# Designing a minibinder against MoaE

The target is molybdenum cofactor biosynthesis protein MoaE from Aphanocapsa feldmannii.

Target sequence: MQPPSRLDLDLALCDRPFAPYPLLAQWSGGDWAAEAHFIGRMRGVGERGQDLQALEVEHYPGMTERMLEALAREEAARCGARRILLRHCVGQVAPGEAIVLLAVAAERRGQAIETCRRLLERLKHDAPFWKKEVGPAGQHWVRTNSGYEPSSGPLAPL

Starting binder, the first reference: SKLEKEKQDLIRKIKLLINMVNFLMKADDDYREELEKIKKEAEDLLEEVEAIEPMTEEQIEEGLNKVYAIKDKIEEVAKKIYQQ

Folding the sequences together gives this model.
Amino acid sequence: MQPPSRLDLDLALCDRPFAPYPLLAQWSGGDWAAEAHFIGRMRGVGERGQDLQALEVEHYPGMTERMLEALAREEAARCGARRILLRHCVGQVAPGEAIVLLAVAAERRGQAIETCRRLLERLKHDAPFWKKEVGPAGQHWVRTNSGYEPSSGPLAPL
Amino acid sequence: SKLEKEKQDLIRKIKLLINMVNFLMKADDDYREELEKIKKEAEDLLEEVEAIEPMTEEQIEEGLNKVYAIKDKIEEVAKKIYQQ
């Protein structure tokens, strides 16, 4: 597959709470007709049903950014994305706060939607984020990532 | 099954450790020997986990503890490359 000539990538890690909608408002628009957006937020209940006070997201400064950039560029080349906005939390995140904001712009809706879907799966499985749930009973590593289980047929992964 | 999904996620985590080591070796030559030792440790763990069928809850927990020990080693090298 031939990659696009250039990807406009706006990627950052956020060690403080960020507001997705002002970021989208500043980013949205421009030369590309299709956009797909995703916001992931912290749940208040952990894997075992316990109340959570926070999610602690560990990362590796410098390394994490470059790995995320590589993932974004790979999926953009595969699916045809032209612009990507990516924000991901690091450090402590409280219930209801945004963990991730992903926005993808492309010439056509299929390109924008598929890049968004695939990159979210890549972030969940291949990005070096290590998450601990923090609650009244203490901290423990998240053992399994939640996932989308696509049906076979026209929505199967590329 | 729950335990099979947990085994597959454990395998995914070990493969992520290997990918992280490979990424660091491409970024920096000064720590190659240390990184190769860490990579070997992760590869040995992957082989061990893949050979256990089925895994018990205790074996999964032991595997995760080893994953996090290797993760800590990778973190120390990453700090040397990117933060100091």

All structures and binding outcomes here come from prediction, not from measurement.

## 1. Positions 57 and 61's neighbor, 64

If the binder takes E to D at position 57 and L to K at position 64, it is predicted to bind worse. In the reference, both residues engage target R143 from helix 3, E57 through a salt bridge and L64 through packing. The shorter D57 has no stable partner, K64 only grazes target W141, and the binder shifts, losing helix 1 contacts too. Lysine may be unwelcome beside arginine, though either replacement could be responsible. Neither is kept.

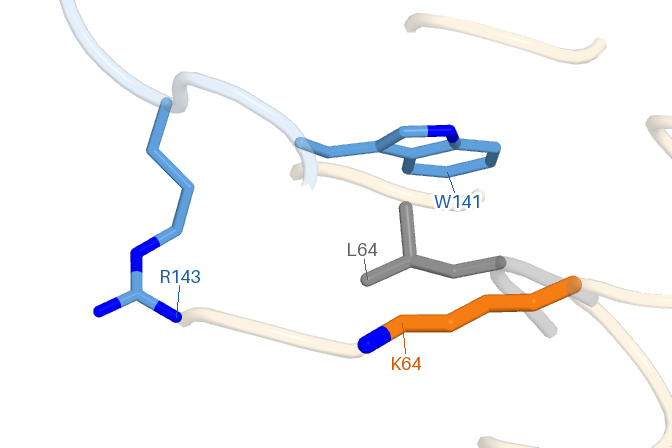
L to K at position 64, with the old side chain gray, the new one orange, and target W141 and R143 blue. Only one of the repeated predictions is pictured each time, with dashes for its possible hydrogen bonds; the description keeps to bonds found in a majority of the models.

## 2. Positions 13 and 82

With K to R at position 13 and Y to R at position 82, predicted affinity is lower than the reference's. In helix 1, R13 still lies against target W130 but lacks the lysine's hydrogen bond to the target R143 backbone. In helix 3, R82 trades packing against target G62 and M63 for a hydrogen bond to the target P61 backbone. Either loss could matter, and the reference stands.

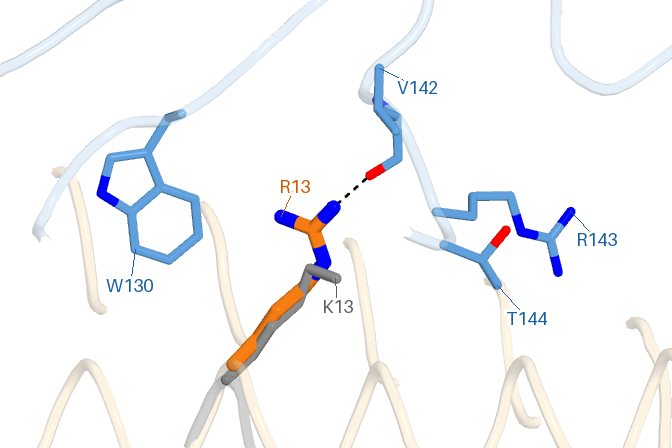
K to R at position 13, with target W130, V142, R143 and T144.

## 3. Positions 61 and 78

For E to D at position 61 and A to T at position 78, both in helix 3, the computed effect on binding is favorable. D61 preserves the salt bridge to target R143, although binder E57 loses its own. Where alanine hardly reaches target Y60 and M63, the larger threonine rests against both. Better filling is a plausible cause, but it is not tested alone. This variant becomes the reference.

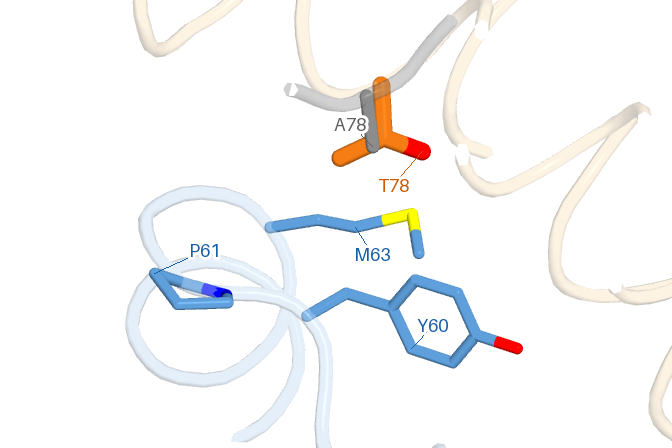
A to T at position 78, with target Y60, P61 and M63.

## 4. Position 23

Modelled binding after F to Y at position 23 is worse than that of the reference. From helix 1, F23 covers target M63, R66 and M67. Tyrosine retains only the methionines, and binder Y82 also loses touch with target R66. The added hydroxyl probably suits this largely nonpolar patch poorly, and F23 stays.

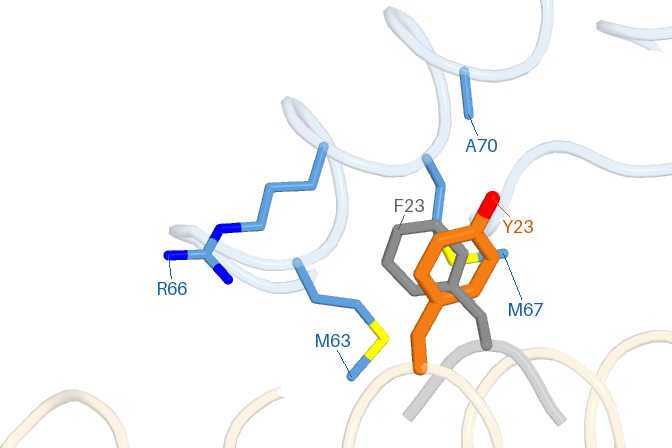
F to Y at position 23, with target M63, R66, M67 and A70.

## 5. Positions 9 and 64

If D to E at position 9 is combined with L to F at position 64, the binder is expected to bind better. In helix 1, E9 meets target R143 and T144 as D9 does. L64 only skims target R143 in the reference, whereas F64 settles against it, perhaps because a ring offers arginine a broad face. Binder K71 also gains a backbone hydrogen bond with target Y60, and binder I74 now contacts that tyrosine. The two contributions cannot be separated, and both replacements enter the reference.

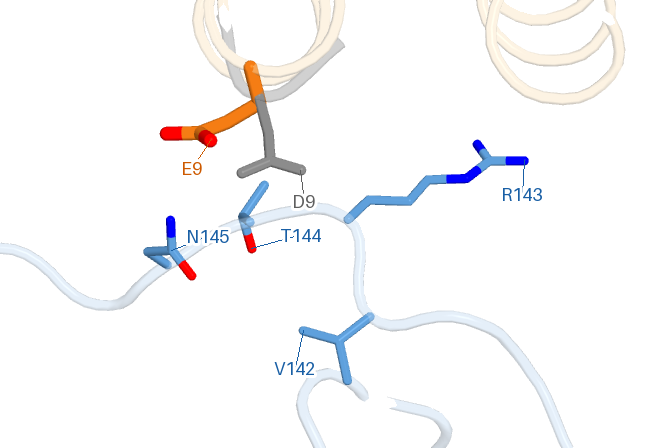
D to E at position 9, with target V142, R143, T144 and N145.

## 6. Position 68

The variant with Y to P at position 68 has lower predicted affinity than the reference. Y68 lies against target W130 and W141, while proline makes no lasting contact. Nearby binder K71 also loses its hold on target Y60 and W141. Proline removes an aromatic surface and may distort helix 3, since it cannot donate a backbone hydrogen bond. Y68 is retained.

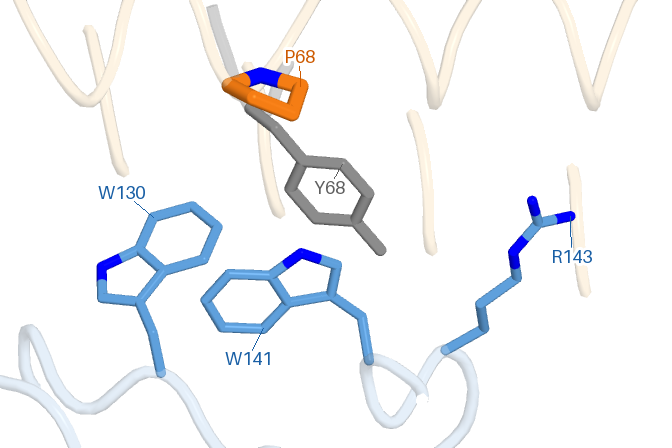
Y to P at position 68, with target W130, W141 and R143.

## 7. Positions 19 and 74

For N to H at position 19 with I to K at position 74, the prediction is strongly unfavorable. In the reference, N19 of helix 1 brushes target M67 and D126, and I74 of helix 3 leans on target Y60. The variant cannot be placed reliably on the target, so no new contacts explain the result. Burying a charge in place of isoleucine is one possible cost. Both replacements are discarded.

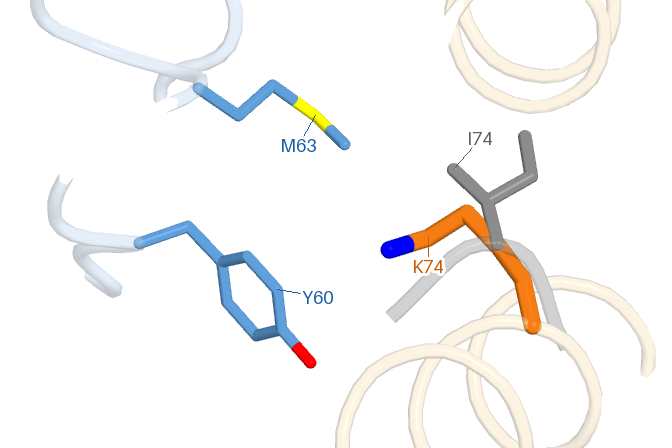
I to K at position 74, with target Y60 and M63.

## 8. Position 23

After F to H at position 23, computed binding is worse than the reference's. Of the phenylalanine's target partners, M63, R66 and M67, histidine keeps only M67, and binder I74 parts from target Y60. As with tyrosine, a more polar ring seems a poorer match here. The reference is unchanged.

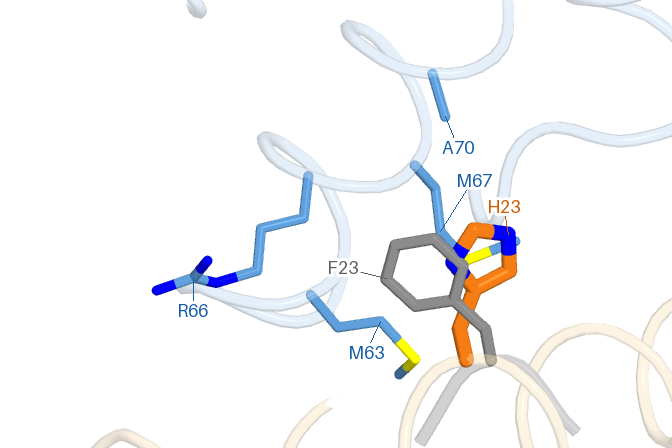
F to H at position 23, with target M63, R66, M67 and A70.

## 9. Positions 16 and 71

If the binder takes L to I at position 16 and K to D at position 71, it is predicted to bind far worse. In helix 1, I16 keeps target D126 but exchanges target W130 for H125. D71 still touches target W130 and hydrogen-bonds to target Y60, but loses the salt bridge to target E58 and the contact with W141. Binder I74 and T78 also leave target Y60. Reversing the charge near a glutamate is a likely cost, although I16 may contribute. Neither is kept.

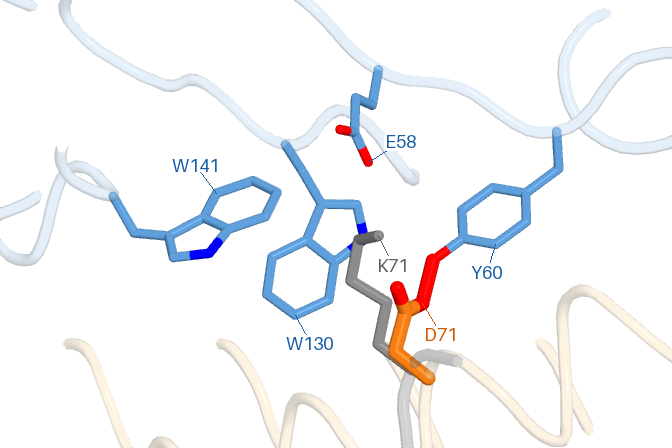
K to D at position 71, with target E58, Y60, W130 and W141.

## 10. Positions 6 and 60

With E to Y at position 6 and I to E at position 60, predicted affinity is about the same as the reference's. Both original residues make only glancing contact. Y6 in helix 1 now lies against target T144, as does binder K5, and E60 in helix 3 forms a salt bridge with target R143. These additions bring no clear gain, perhaps because binder D61 already pairs with that arginine. The reference stands.

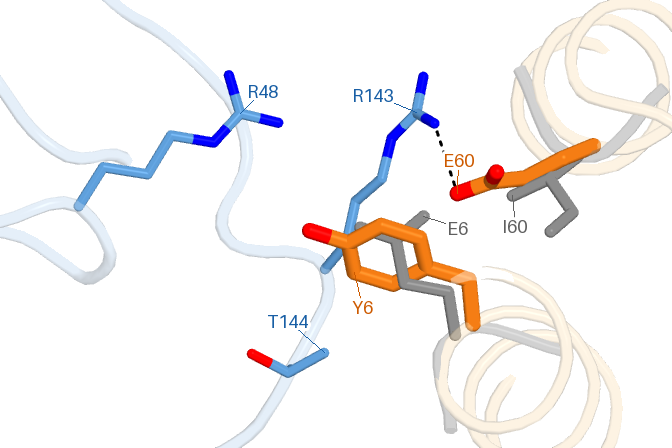
E to Y at position 6 and I to E at position 60, with target R48, R143 and T144.

## 11. Positions 61 and 82

The computed effect of D to Q at position 61 with Y to W at position 82 is strongly unfavorable. Neutral Q61 gives up the salt bridge to target R143, while W82 meets target G62, M63 and R66 just as tyrosine does. Binder K71 and I74 lose their links to target Y60. The missing charge is the more visible explanation, but tryptophan's bulk could also disturb the fit. Both are dropped.

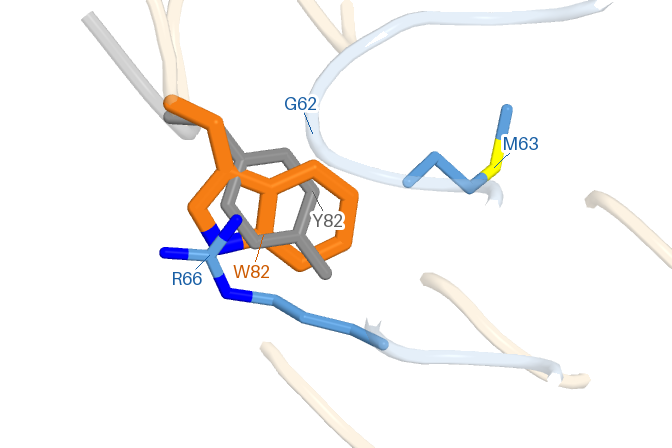
Y to W at position 82, with the old binder laid onto the new pose beside target G62, M63 and R66.

## 12. Position 74

Modelled binding after I to L at position 74 is on par with that of the reference. Leucine touches target Y60 more lightly, and binder L16 slips off target W130. The position apparently tolerates a different hydrophobic shape, but I74 stays.

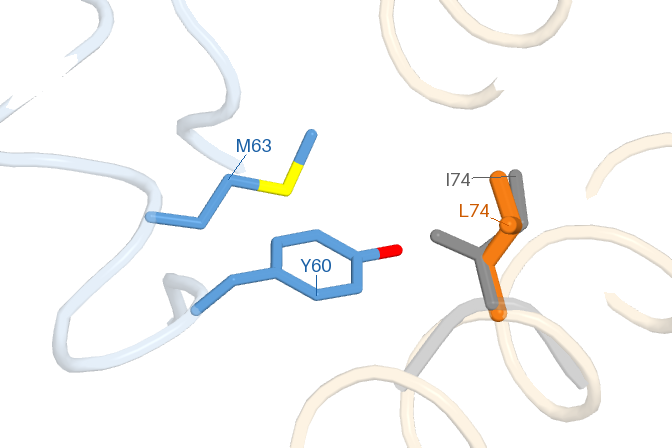
I to L at position 74, with target Y60 and M63.

## 13. Position 75

If the replacement is E to K at position 75, the binder is expected to bind better. E75 in helix 3 contacts target Y60 but puts a negative charge near target E58. Lysine keeps the former contact and lies along E58, forming a salt bridge. Relief of repulsion probably helps, even though binder D72 now sits near that same glutamate. This variant becomes the reference.

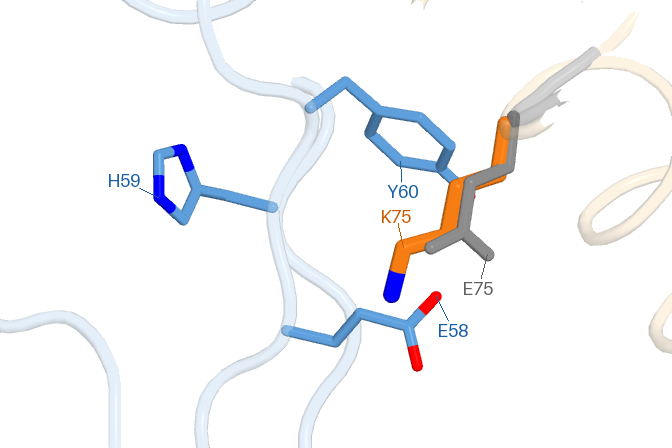
E to K at position 75, with target E58, H59 and Y60.

## 14. Positions 6 and 16

The variant with E to Q at position 6 and L to F at position 16 roughly matches the reference in predicted affinity. Q6 loses a marginal contact with target R143. F16 adds target A127 and P128 to the leucine's partners, D126 and W130. Binder M20 and K75, however, lose packing against target M67 and E58 respectively, which may offset the gain. Neither replacement is kept.

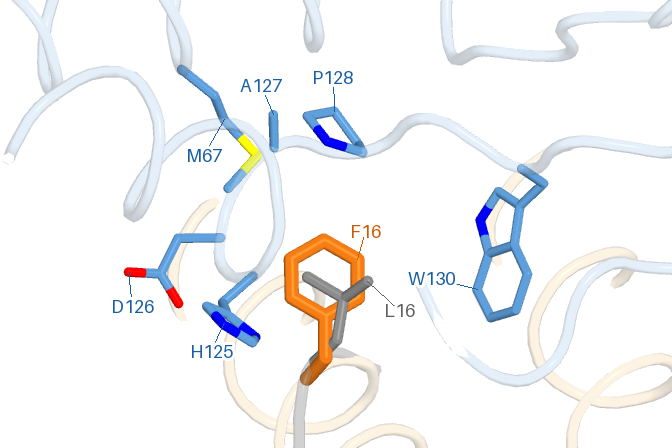
L to F at position 16, with target D126, A127, P128 and W130 among the residues drawn.

## 15. Positions 23 and 68

For F to Y at position 23 with Y to F at position 68, the prediction is unfavorable. F68 preserves the contacts with target W130 and W141, whereas Y23 keeps target M67 but loses M63 and R66. Since Y23 alone is unfavorable in variant 4, it is the likelier cause. The reference is unchanged.

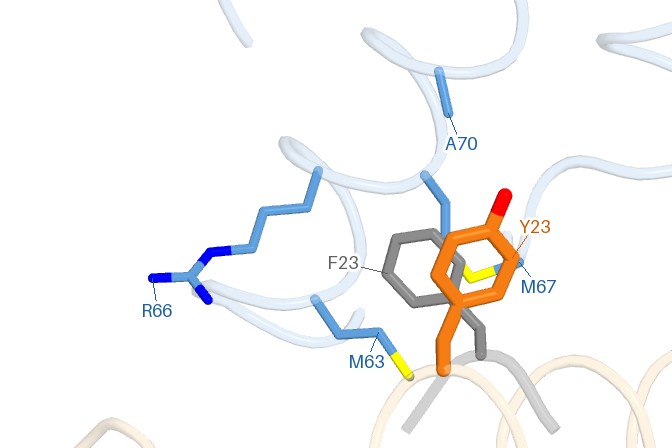
F to Y at position 23, with target M63, R66, M67 and A70.

## 16. Position 75

Computed binding after K to Y at position 75 is on par with the reference's. Tyrosine still contacts target Y60 but forms no salt bridge with target E58. Binder D72 no longer sits close to that glutamate, and binder L16 loses target W130. This suggests that removing the acid matters more in variant 13 than forming the bridge. K75 is retained.

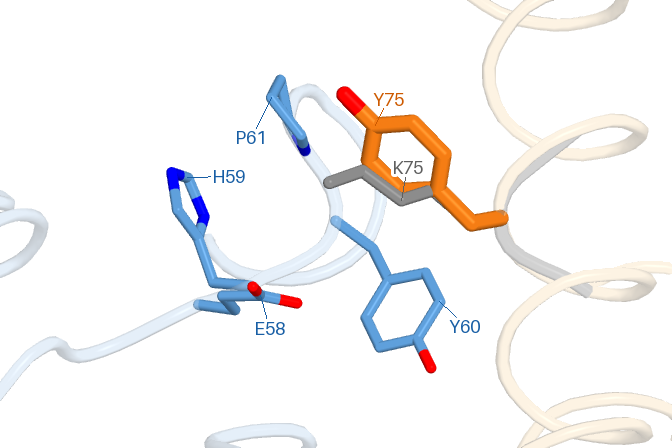
K to Y at position 75, with target E58, H59, Y60 and P61.

## What MoaE wants from a binder

The best design is variant 13, with a confidently modelled interface and far better predicted binding than the start. It carries D to E at position 9, E to D at 61, L to F at 64, E to K at 75 and A to T at 78.

Final sequence: SKLEKEKQELIRKIKLLINMVNFLMKADDDYREELEKIKKEAEDLLEEVEAIEPMTEEQIDEGFNKVYAIKDKIKEVTKKIYQQ

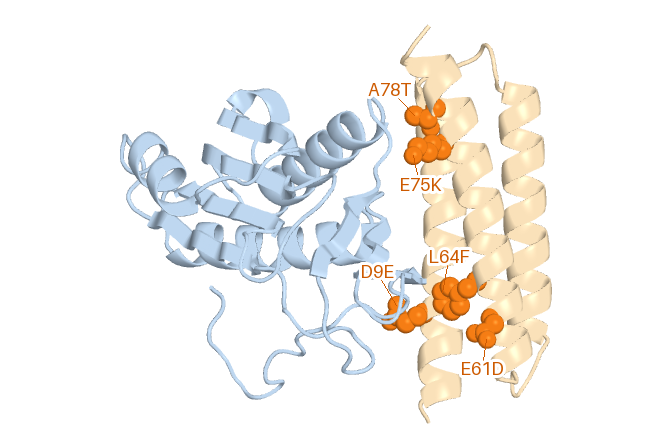
The final complex, with the target pale blue, the binder pale orange, and side chains that differ from the start as orange spheres.

The predictions favor a hydrophobic center built from binder helices 1 and 3. Binder L16, L17, V67 and Y68 gather around target W130, while binder M20, F23, L24 and Y82 surround target M63, although several of these are never varied. Position 23 prefers phenylalanine to more polar rings. Binder T78 against target Y60 and F64 against target R143 are also favored, each as half of a paired replacement.

Around this center, the predictions favor compatible charges: an acid at binder position 61 for target R143, lysine at 71 for target E58, and lysine or tyrosine rather than glutamate at 75. They disfavor proline at 68. The largest predicted losses accompany lysine at 74, aspartate at 71 and glutamine at 61, each tested only alongside another replacement. Extra contacts at binder positions 6, 16 and 60 bring no clear predicted benefit in the combinations tried.